Reading a Minibinder Interface on a DUF1428 Protein

A tryptophan sits among aromatic, methionine and acidic side chains on our target, a DUF1428 family protein from Sphingomonadaceae. A 73-residue minibinder lays its first helix across this site. Nobody has measured binding here; every structure and outcome comes from a structure prediction model.

Target sequence: MTYIEGFIMPVPVTHQEGFIRFSAMADELWTQHGANRILECWPDDSVPSDSGGFSASACCRDGEIAVFSWIEWQDKATRDRNMPLLEAAMQADPRFDPALFPLPFDNDRVVSGCFRLLLERGEPSPSPYVQGFVFPIDDGRQDALYDVAERAWARLGQQGACRLVLSWQDDFPDSRPVDFPALTGAGSHERTVFAFVEWPSREAYREHAQPCGPSGDDLPFDHARMMAGCFTPVILAT

Starting binder: MIDVRRLSKYELFLLAQVRILQRRHFPDNADPERWEREGIRALIRDIEASPNYPTNPFARALAARARRLLGEA

The two are predicted to dock like this:
């Protein structure tokens, strides 16, 4: 079953080319080691910020944006086997020599975590326009979230969305300076959801998309703490 | 011992870079546990002693991340 590794990271707008060069080299190596699909998504400037948007929550500075990214691993066991192999492969590859390859962003402000697939509907797009979502939810509300997500897919699919993925908190890295619970204001009894919708194009999204969510009814999570945004991939690696 | 399965892609990248520099600067260190901790500390000292360190964003990021791998803030 597909295993999701999610990321939110502040990147200076002037460093997009450096970000793309780094990500292309790293993501190529990851896809050679069991990562089936990787997206690095840059925010769409033409869409107004939502309340609690990714830039504000990721504490972006002036001149920075929040990149929304994820890895679709074949499964958790594949990730666990390949992480030591990836470390060794990078050590052996002259492209990753620290004298030659400066990072184009502040690594200390990267937020990351691993998530189990809760629901997937539709098919991945070869050139998606992406809506990204991150939010906290009570750990007892997983089944309620699944039911809401199925109803949301019935609407989104009719509107022309090609894929919906919701994934549930599983395994977060130790010793993070910034983490998903802090980003979302999650309490001790809450879990983080990492989710996205793929559309075949920005035009398909704009033509049919309505504010998502059940009209007037309670969601199984606090909508005010949901981060949401629209993104265009600058990397899609397979 | 650092459990790389607990690291993100970006932490794994920095660990690999630290180990490249450790082998380059300390090729005779045969103790894996000592090499990991003491070698990382020695590398941090070399990075921070560089004349360009205060203004080199790569060098600052590498040193800061290396300290996190050791469990230091």
């Amino acid at each position: 079953m597909t295993y999701i590794e999610g990321f939110i990271m502040p990147v200076p707008v002037t460093h997009q080319e450096g970000f793309i060069r780094f990500s292309a080299m790293a993501d190529e190596l990851w896809t050679q080691h069991g990562a089936n699909r990787i997206l690095e998504c840059w925010p769409d400037d033409s869409v107004p910020s939502d309340s609690g948007g990714f830039s504000a929550s990721a504490c972006c500075r002036d001149g920075e944006i929040a990149v929304f990214s994820w890895i679709e691993w074949q499964d958790k066991a594949t990730r666990d086997r390949n992480m030591p192999l990836l470390e060794a492969a990078m050590q052996a590859d002259p492209r990753f020599d620290p004298a030659l390859f400066p990072l184009p962003f502040d690594n200390d402000r990267v937020v990351s975590g691993c998530f189990r697939l809760l629901l997937e509907r539709g098919e991945p797009s070869p050139s998606p326009y992406v809506q990204g979502f991150v939010f906290p939810i009570d750990d007892g509300r997983q089944d309620a979230l699944y039911d809401v997500a199925e109803r949301a897919w019935a609407r989104l699919g009719q509107q022309g969305a090609c894929r919906l993925v919701l994934s549930w908190q599983d395994d977060f890295p130790d010793s993070r300076p910034v983490d998903f619970p802090a980003l979302t204001g999650a309490g001790s009894h809450e879990r983080t959801v990492f989710a996205f919708v793929e559309w075949p194009s920005r035009e398909a999204y704009r033509e049919h998309a309505q504010p998502c969510g059940p009209s007037g009814d309670d969601l199984p999570f606090d909508h005010a703490r949901m981060m949401a945004g629209c993104f265009t991939p600058v990397i899609l690696a397979t | 011992m650092i459990d790389v399965r607990r690291l993100s892609k970006y932490e794994l990248f920095l660990l690999a870079q630290v180990r490249i520099l450790q082998r380059r600067h300390f090729p005779d260190n045969a103790d894996p546990e000592r090499w990991e901790r003491e070698g990382i500390r020695a590398l941090i000292r070399d990075i921070e002693a560089s004349p360009n360190y205060p203004t080199n964003p790569f060098a600052r990021a590498l040193a800061a991340r290396a300290r996190r791998l050791l469990g230091e803030a």

Each trial mutates the running best, which at first is the starting binder. Mutations always belong to the binder, and the partners they contact belong to the target.

Q: Trial 1 makes K9Y and R23S in the first helix. K9 lies against target F7 and W30 and forms salt bridges with D27 and E40, while R23 hydrogen-bonds to Q91. Is the variant predicted to bind more tightly or more loosely?

A: Far more loosely, by prediction, and we discard it. The model cannot place the binder reliably, so there are no new contacts to read. Losing the lysine's charge may matter, but the two mutations are not separated.

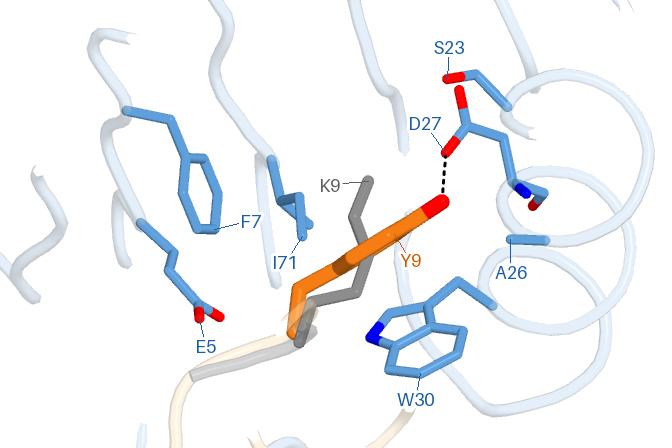
K9Y near target F7, D27 and W30, with the old side chain gray, the new one orange and target residues blue. Each close-up shows one of several predicted models, with close polar atoms joined by dashes; the discussion ignores those that don't recur across predictions.

Q: Trial 2 makes F13I. In the first helix, F13 nestles among target F22, M90, F96 and L103. Is isoleucine tolerated without a predicted loss of affinity?

A: Yes, and predicted affinity improves, making this the running best. I13 keeps F22 and M90 and trades F96 and L103 for W30. Binder K9 gains contact with I71 and a backbone hydrogen bond to E5, while I20 reaches F96. The smaller side chain may let the helix settle more comfortably.

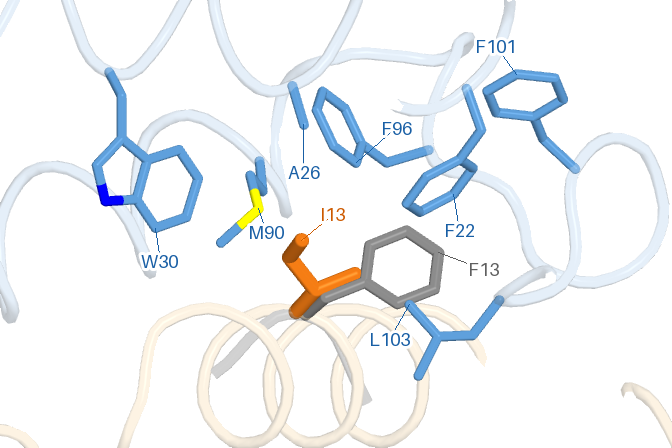
F13I among target F22, W30, M90 and F96.

Q: Trial 3 makes Y10H. This first-helix tyrosine rests on target F7, M9 and F105. How should we rate histidine against the running best?

A: It probably matches it, so Y10 stays. H10 touches the same partners, suggesting that a smaller ring covers this patch adequately.

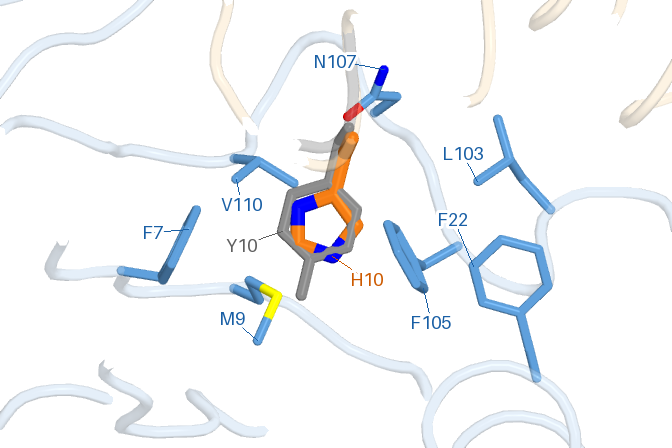
Y10H beside target F7, M9 and F105.

Q: Trial 4 makes L7Y and S8Q in the opening loop. L7 hydrogen-bonds to target R79 through its backbone, and S8 only grazes its neighbors, including E5 and S112. Does a predicted gain in affinity make this worth synthesizing?

A: Probably not; predicted binding looks unchanged, and we leave it. Y7 keeps the backbone bond, and Q8 hydrogen-bonds to E5, S112 and the G113 backbone. Losses elsewhere, including the salt bridge from binder R6 to D174, may offset these gains.

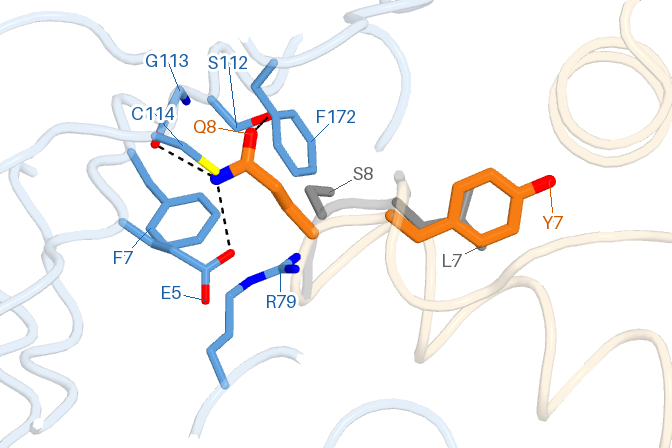
L7Y and S8Q near target E5, R79 and S112.

Q: Trial 5 makes R6Q. This loop arginine pairs with target D171 and D174 and hydrogen-bonds to the F172 backbone. Is the mutation expected to cost us binding?

A: No cost is predicted, but no gain either, so R6 stays. Q6 merely leans on P173. Salt bridges exposed to water often contribute little, which may be the case here.

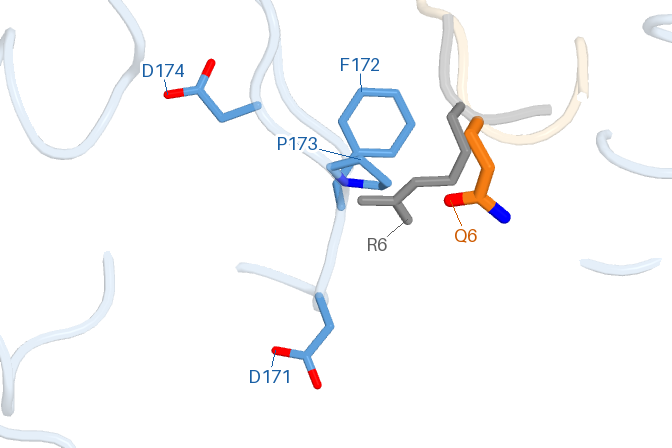
R6Q near target D171, P173 and D174.

Q: Trial 6 makes E11G and F58H. E11, in the first helix, pairs with target R176 and hydrogen-bonds to S175. F58, in the third, touches H15, P104 and F105. Is the predicted binding tighter or looser?

A: Neither; predicted affinity matches the running best, which stands. G11 only brushes D174, H58 lies against P102 and L103, and binder P57 gains D106. The shifted contacts may compensate for those lost.

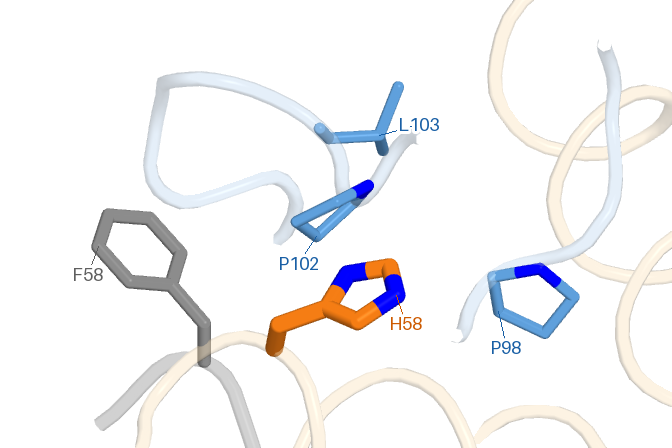
F58H near target P102 and L103, with the old binder laid onto the new pose.

Q: Trial 7 makes K9T and F58L. K9 lies along target F7, W30 and I71 and pairs with D27 and E40; F58 touches H15, P104 and F105. Are these tolerated?

A: No, predicted affinity falls sharply, and both are dropped. T9 keeps the nonpolar contacts and hydrogen-bonds to E5 and W30, but the salt bridges vanish. L58 moves to P98 and P102. The missing charge is a suspect, though this trial alone cannot assign blame.

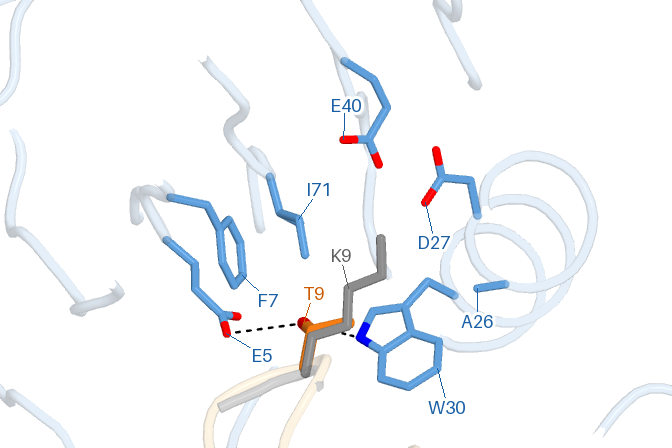
K9T among target E5, D27, W30 and E40.

Q: Trial 8 makes F58L alone, again replacing the ring that meets target H15, P104 and F105. How does it compare with the running best?

A: It probably performs about equally, and F58 stays. Leucine keeps the same partners. That points to K9T as the main problem in the previous trial, although the mutations could interact.

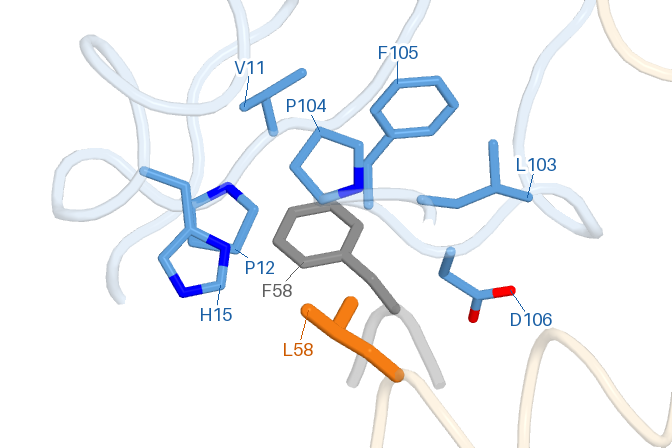
F58L beside target H15, P104 and F105.

Q: Trial 9 makes R6A and S8A. In the loop, R6 pairs with target D171 and D174, while S8 skims residues such as E5 and S112. Would we synthesize this if our goal is higher predicted affinity?

A: Probably not, since predicted binding is unchanged; neither is kept. A6 touches P173, and A8 remains loosely engaged. Again the arginine's salt bridges appear dispensable.

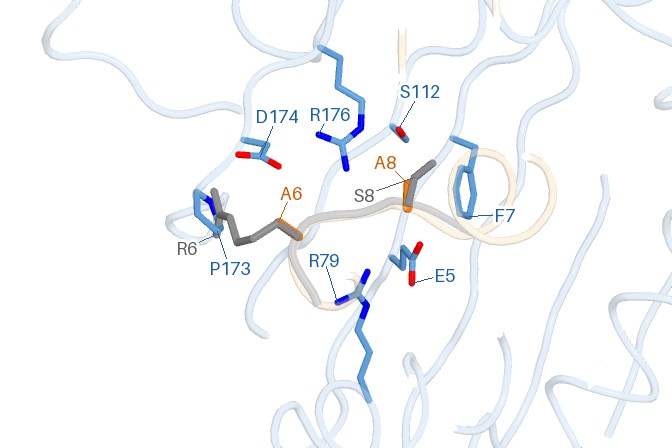
R6A and S8A near target S112, P173 and D174.

Q: Trial 10 makes L21F. Late in the first helix, L21 rests against target P98. Does phenylalanine cost us anything?

A: No, predicted binding holds, though without a gain we keep L21. F21 finds no lasting partner, suggesting that this contact is peripheral.

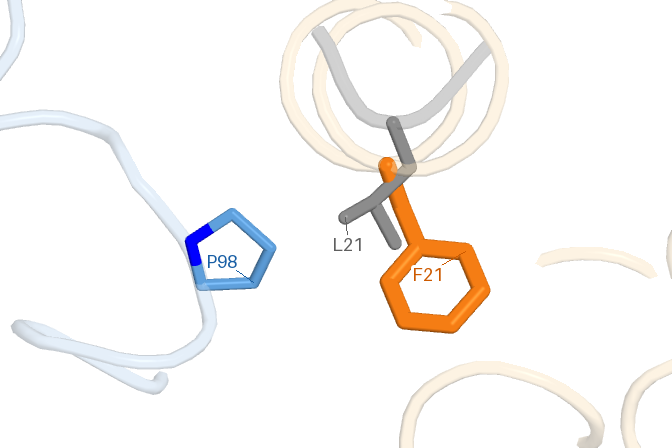
L21F near target P98.

Q: Trial 11 makes I20L and R24H in the first helix. I20 touches target Q91, F96 and P98, and R24 forms a salt bridge with D97. Is predicted binding tighter or looser?

A: Looser, the model predicts, so both are rejected. L20 retains only Q91, and H24 has no stable contact. Poorer nonpolar fit, lost charge pairing or both could be responsible.

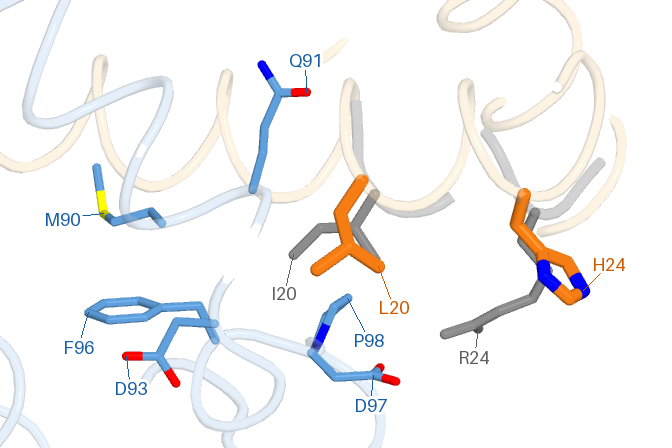
I20L and R24H near target Q91, F96, D97 and P98.

Q: Trial 12 makes E11M and L12F. E11 engages target S175 and R176, while L12 sits among W30, M83, L86, E87 and M90. Does predicted affinity survive?

A: No, the model predicts a loss, and we drop the pair. M11 gives up the salt bridge and hydrogen bond. F12 keeps leucine's partners, but binder I20 loses F96. The ring may nudge the helix, though neither mutation is isolated.

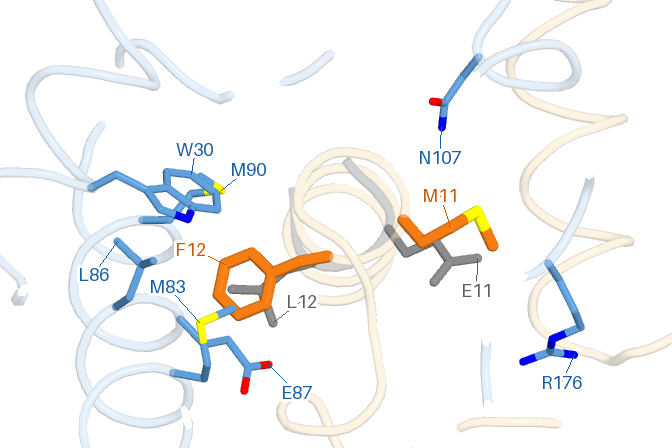
E11M and L12F near target W30, M83, M90 and R176.

Q: Trial 13 makes E11D, shortening the acid that contacts target S175 and R176. How does this measure up to the running best?

A: It probably matches it, and E11 remains. D11 preserves the R176 salt bridge and hydrogen-bonds to N107 instead of S175, apparently an even exchange.

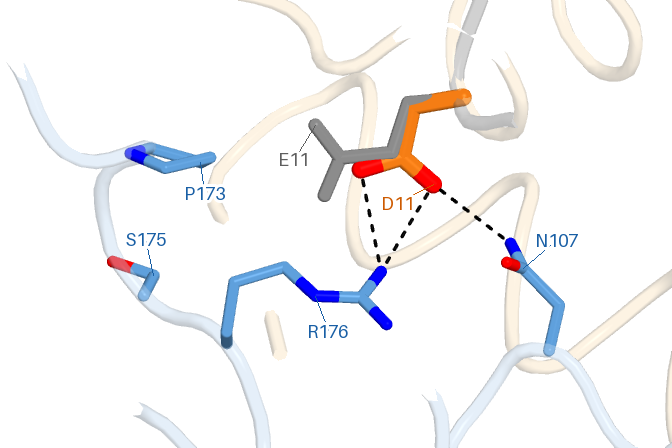
E11D near target N107, S175 and R176.

Q: Trial 14 makes K9H alone. The lysine runs past target F7, W30 and I71 and pairs with D27 and E40. Is the histidine variant worth making if we want stronger predicted binding?

A: No, it is predicted to bind more weakly, so K9 stays. H9 keeps the nonpolar contacts and the backbone bond to E5 but loses the salt bridges. Histidine is shorter and mostly neutral. Together with the tyrosine and threonine variants, this suggests a need for positive charge with enough reach.

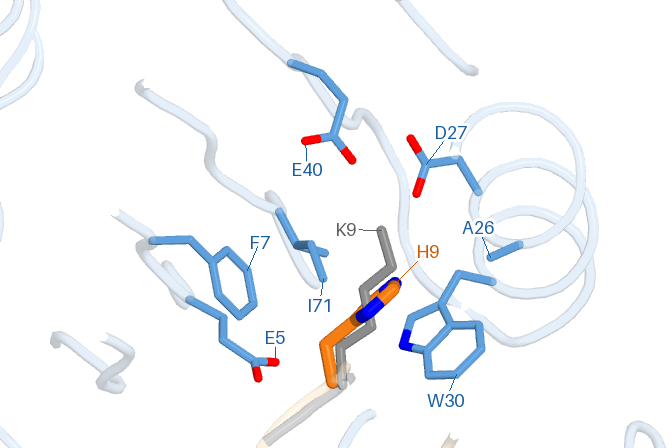
K9H among target F7, D27, W30 and E40.

Q: Trial 15 makes R5A and R19F. Loop residue R5 touches target D80 and bonds to R79 through its backbone. R19, in the first helix, pairs with E87 and touches Q91. Is there a price in predicted binding?

A: None is predicted, nor any benefit, so the arginines stay. A5 preserves its contacts, as befits a largely backbone role. F19 keeps Q91, and the lost E87 salt bridge seems to matter little.

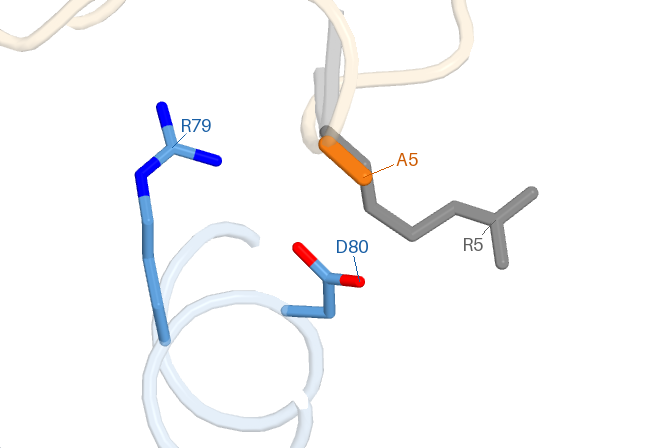
R5A beside target R79 and D80.

Q: Trial 16 makes L14Q and P57R. L14, in the first helix, only grazes target N107, and P57, in the third, has no lasting target contact. Does the model predict a tighter or a looser binder?

A: A much tighter one is predicted, and it becomes the running best. Q14 hydrogen-bonds to N107 and touches L103, while binder P51 and N52 reach P102. R57 lies near R176, a like charge, so its contacts explain no gain. An amide plausibly suits N107, and removing proline could reshape the third helix, but we cannot divide the credit.

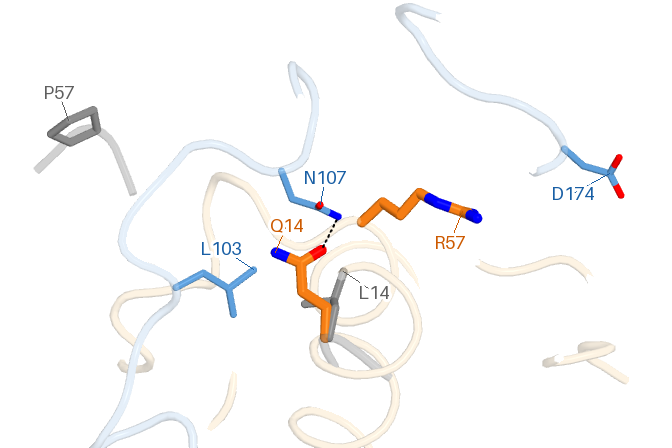
L14Q and P57R near target L103, N107 and D174.

Q: Trial 17 makes Y10H and L15Y in the first helix. Y10 now touches target F7, M9, F22 and F105, while L15 lightly brushes E87. Are the mutations tolerated?

A: Yes, predicted affinity even improves, and both join the running best. H10 keeps its partners except F22, and Y15 lies against E87. Y10H alone was neutral earlier, hinting that the broad tyrosine ring at 15 helps, but the background has since changed.

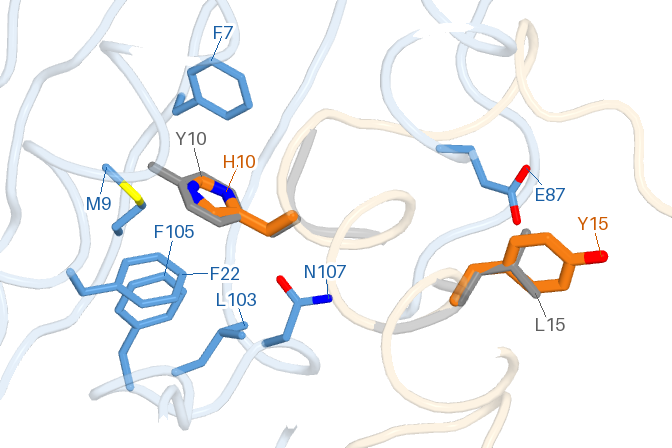
Y10H and L15Y near target F7, M9, E87 and F105.

Q: Trial 18 makes E11G and T55N. E11 pairs with target R176, and loop residue T55 touches D106. How does this variant compare with the running best?

A: It probably underperforms, and we keep neither. G11 loses the salt bridge, while N55 still touches D106. Glycine can destabilize a helix, yet an earlier variant containing E11G held level, so the cause remains uncertain.

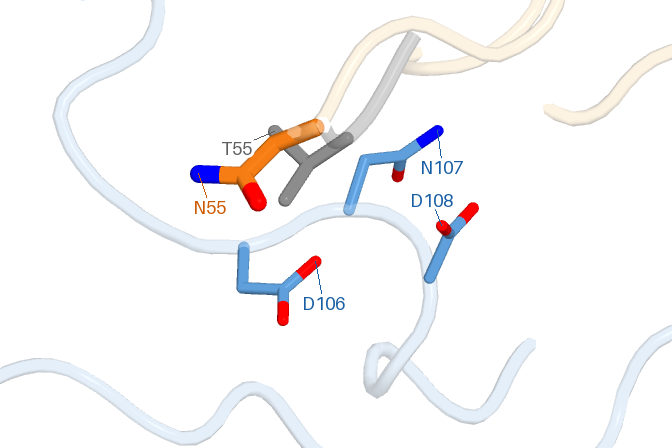
T55N near target D106, N107 and D108.

The overall best comes from trial 17 and carries Y10H, F13I, L14Q, L15Y and P57R. It is predicted to bind far better than the start, with a confidently modelled interface.

Final binder: MIDVRRLSKHELIQYAQVRILQRRHFPDNADPERWEREGIRALIRDIEASPNYPTNRFARALAARARRLLGEA

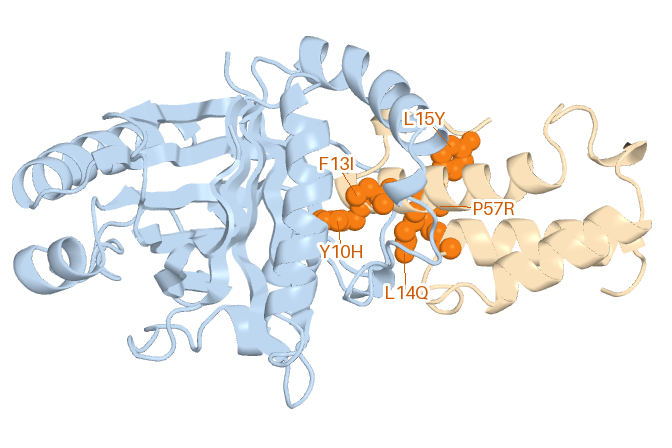
The final complex, with the target pale blue, the binder pale orange and side chains that differ from the start as orange spheres.

What does this target want? The predictions favor a first helix anchored by lysine at binder position 9, running past target W30 to reach D27 and E40. They favor leucine at 12 and isoleucine at 13 against W30 and M90, with either tyrosine or histidine at 10 over F7, M9 and F105. Glutamine at 14 beside N107, tyrosine at 15 beside E87 and arginine at 57 are favored too, though each arrived with another mutation.

Keeping I20 against target F96, R24 opposite D97 and an acid at 11 opposite R176 is the cautious choice, on evidence largely from paired mutations. Binder positions 5 to 8, 19, 21 and 58 accept the substitutions tried without predicted gain. The predictions argue against neutral residues at 9 and, less firmly, phenylalanine at 12 or 13. Adding hydrogen bonds in the opening loop does not by itself promise tighter predicted binding.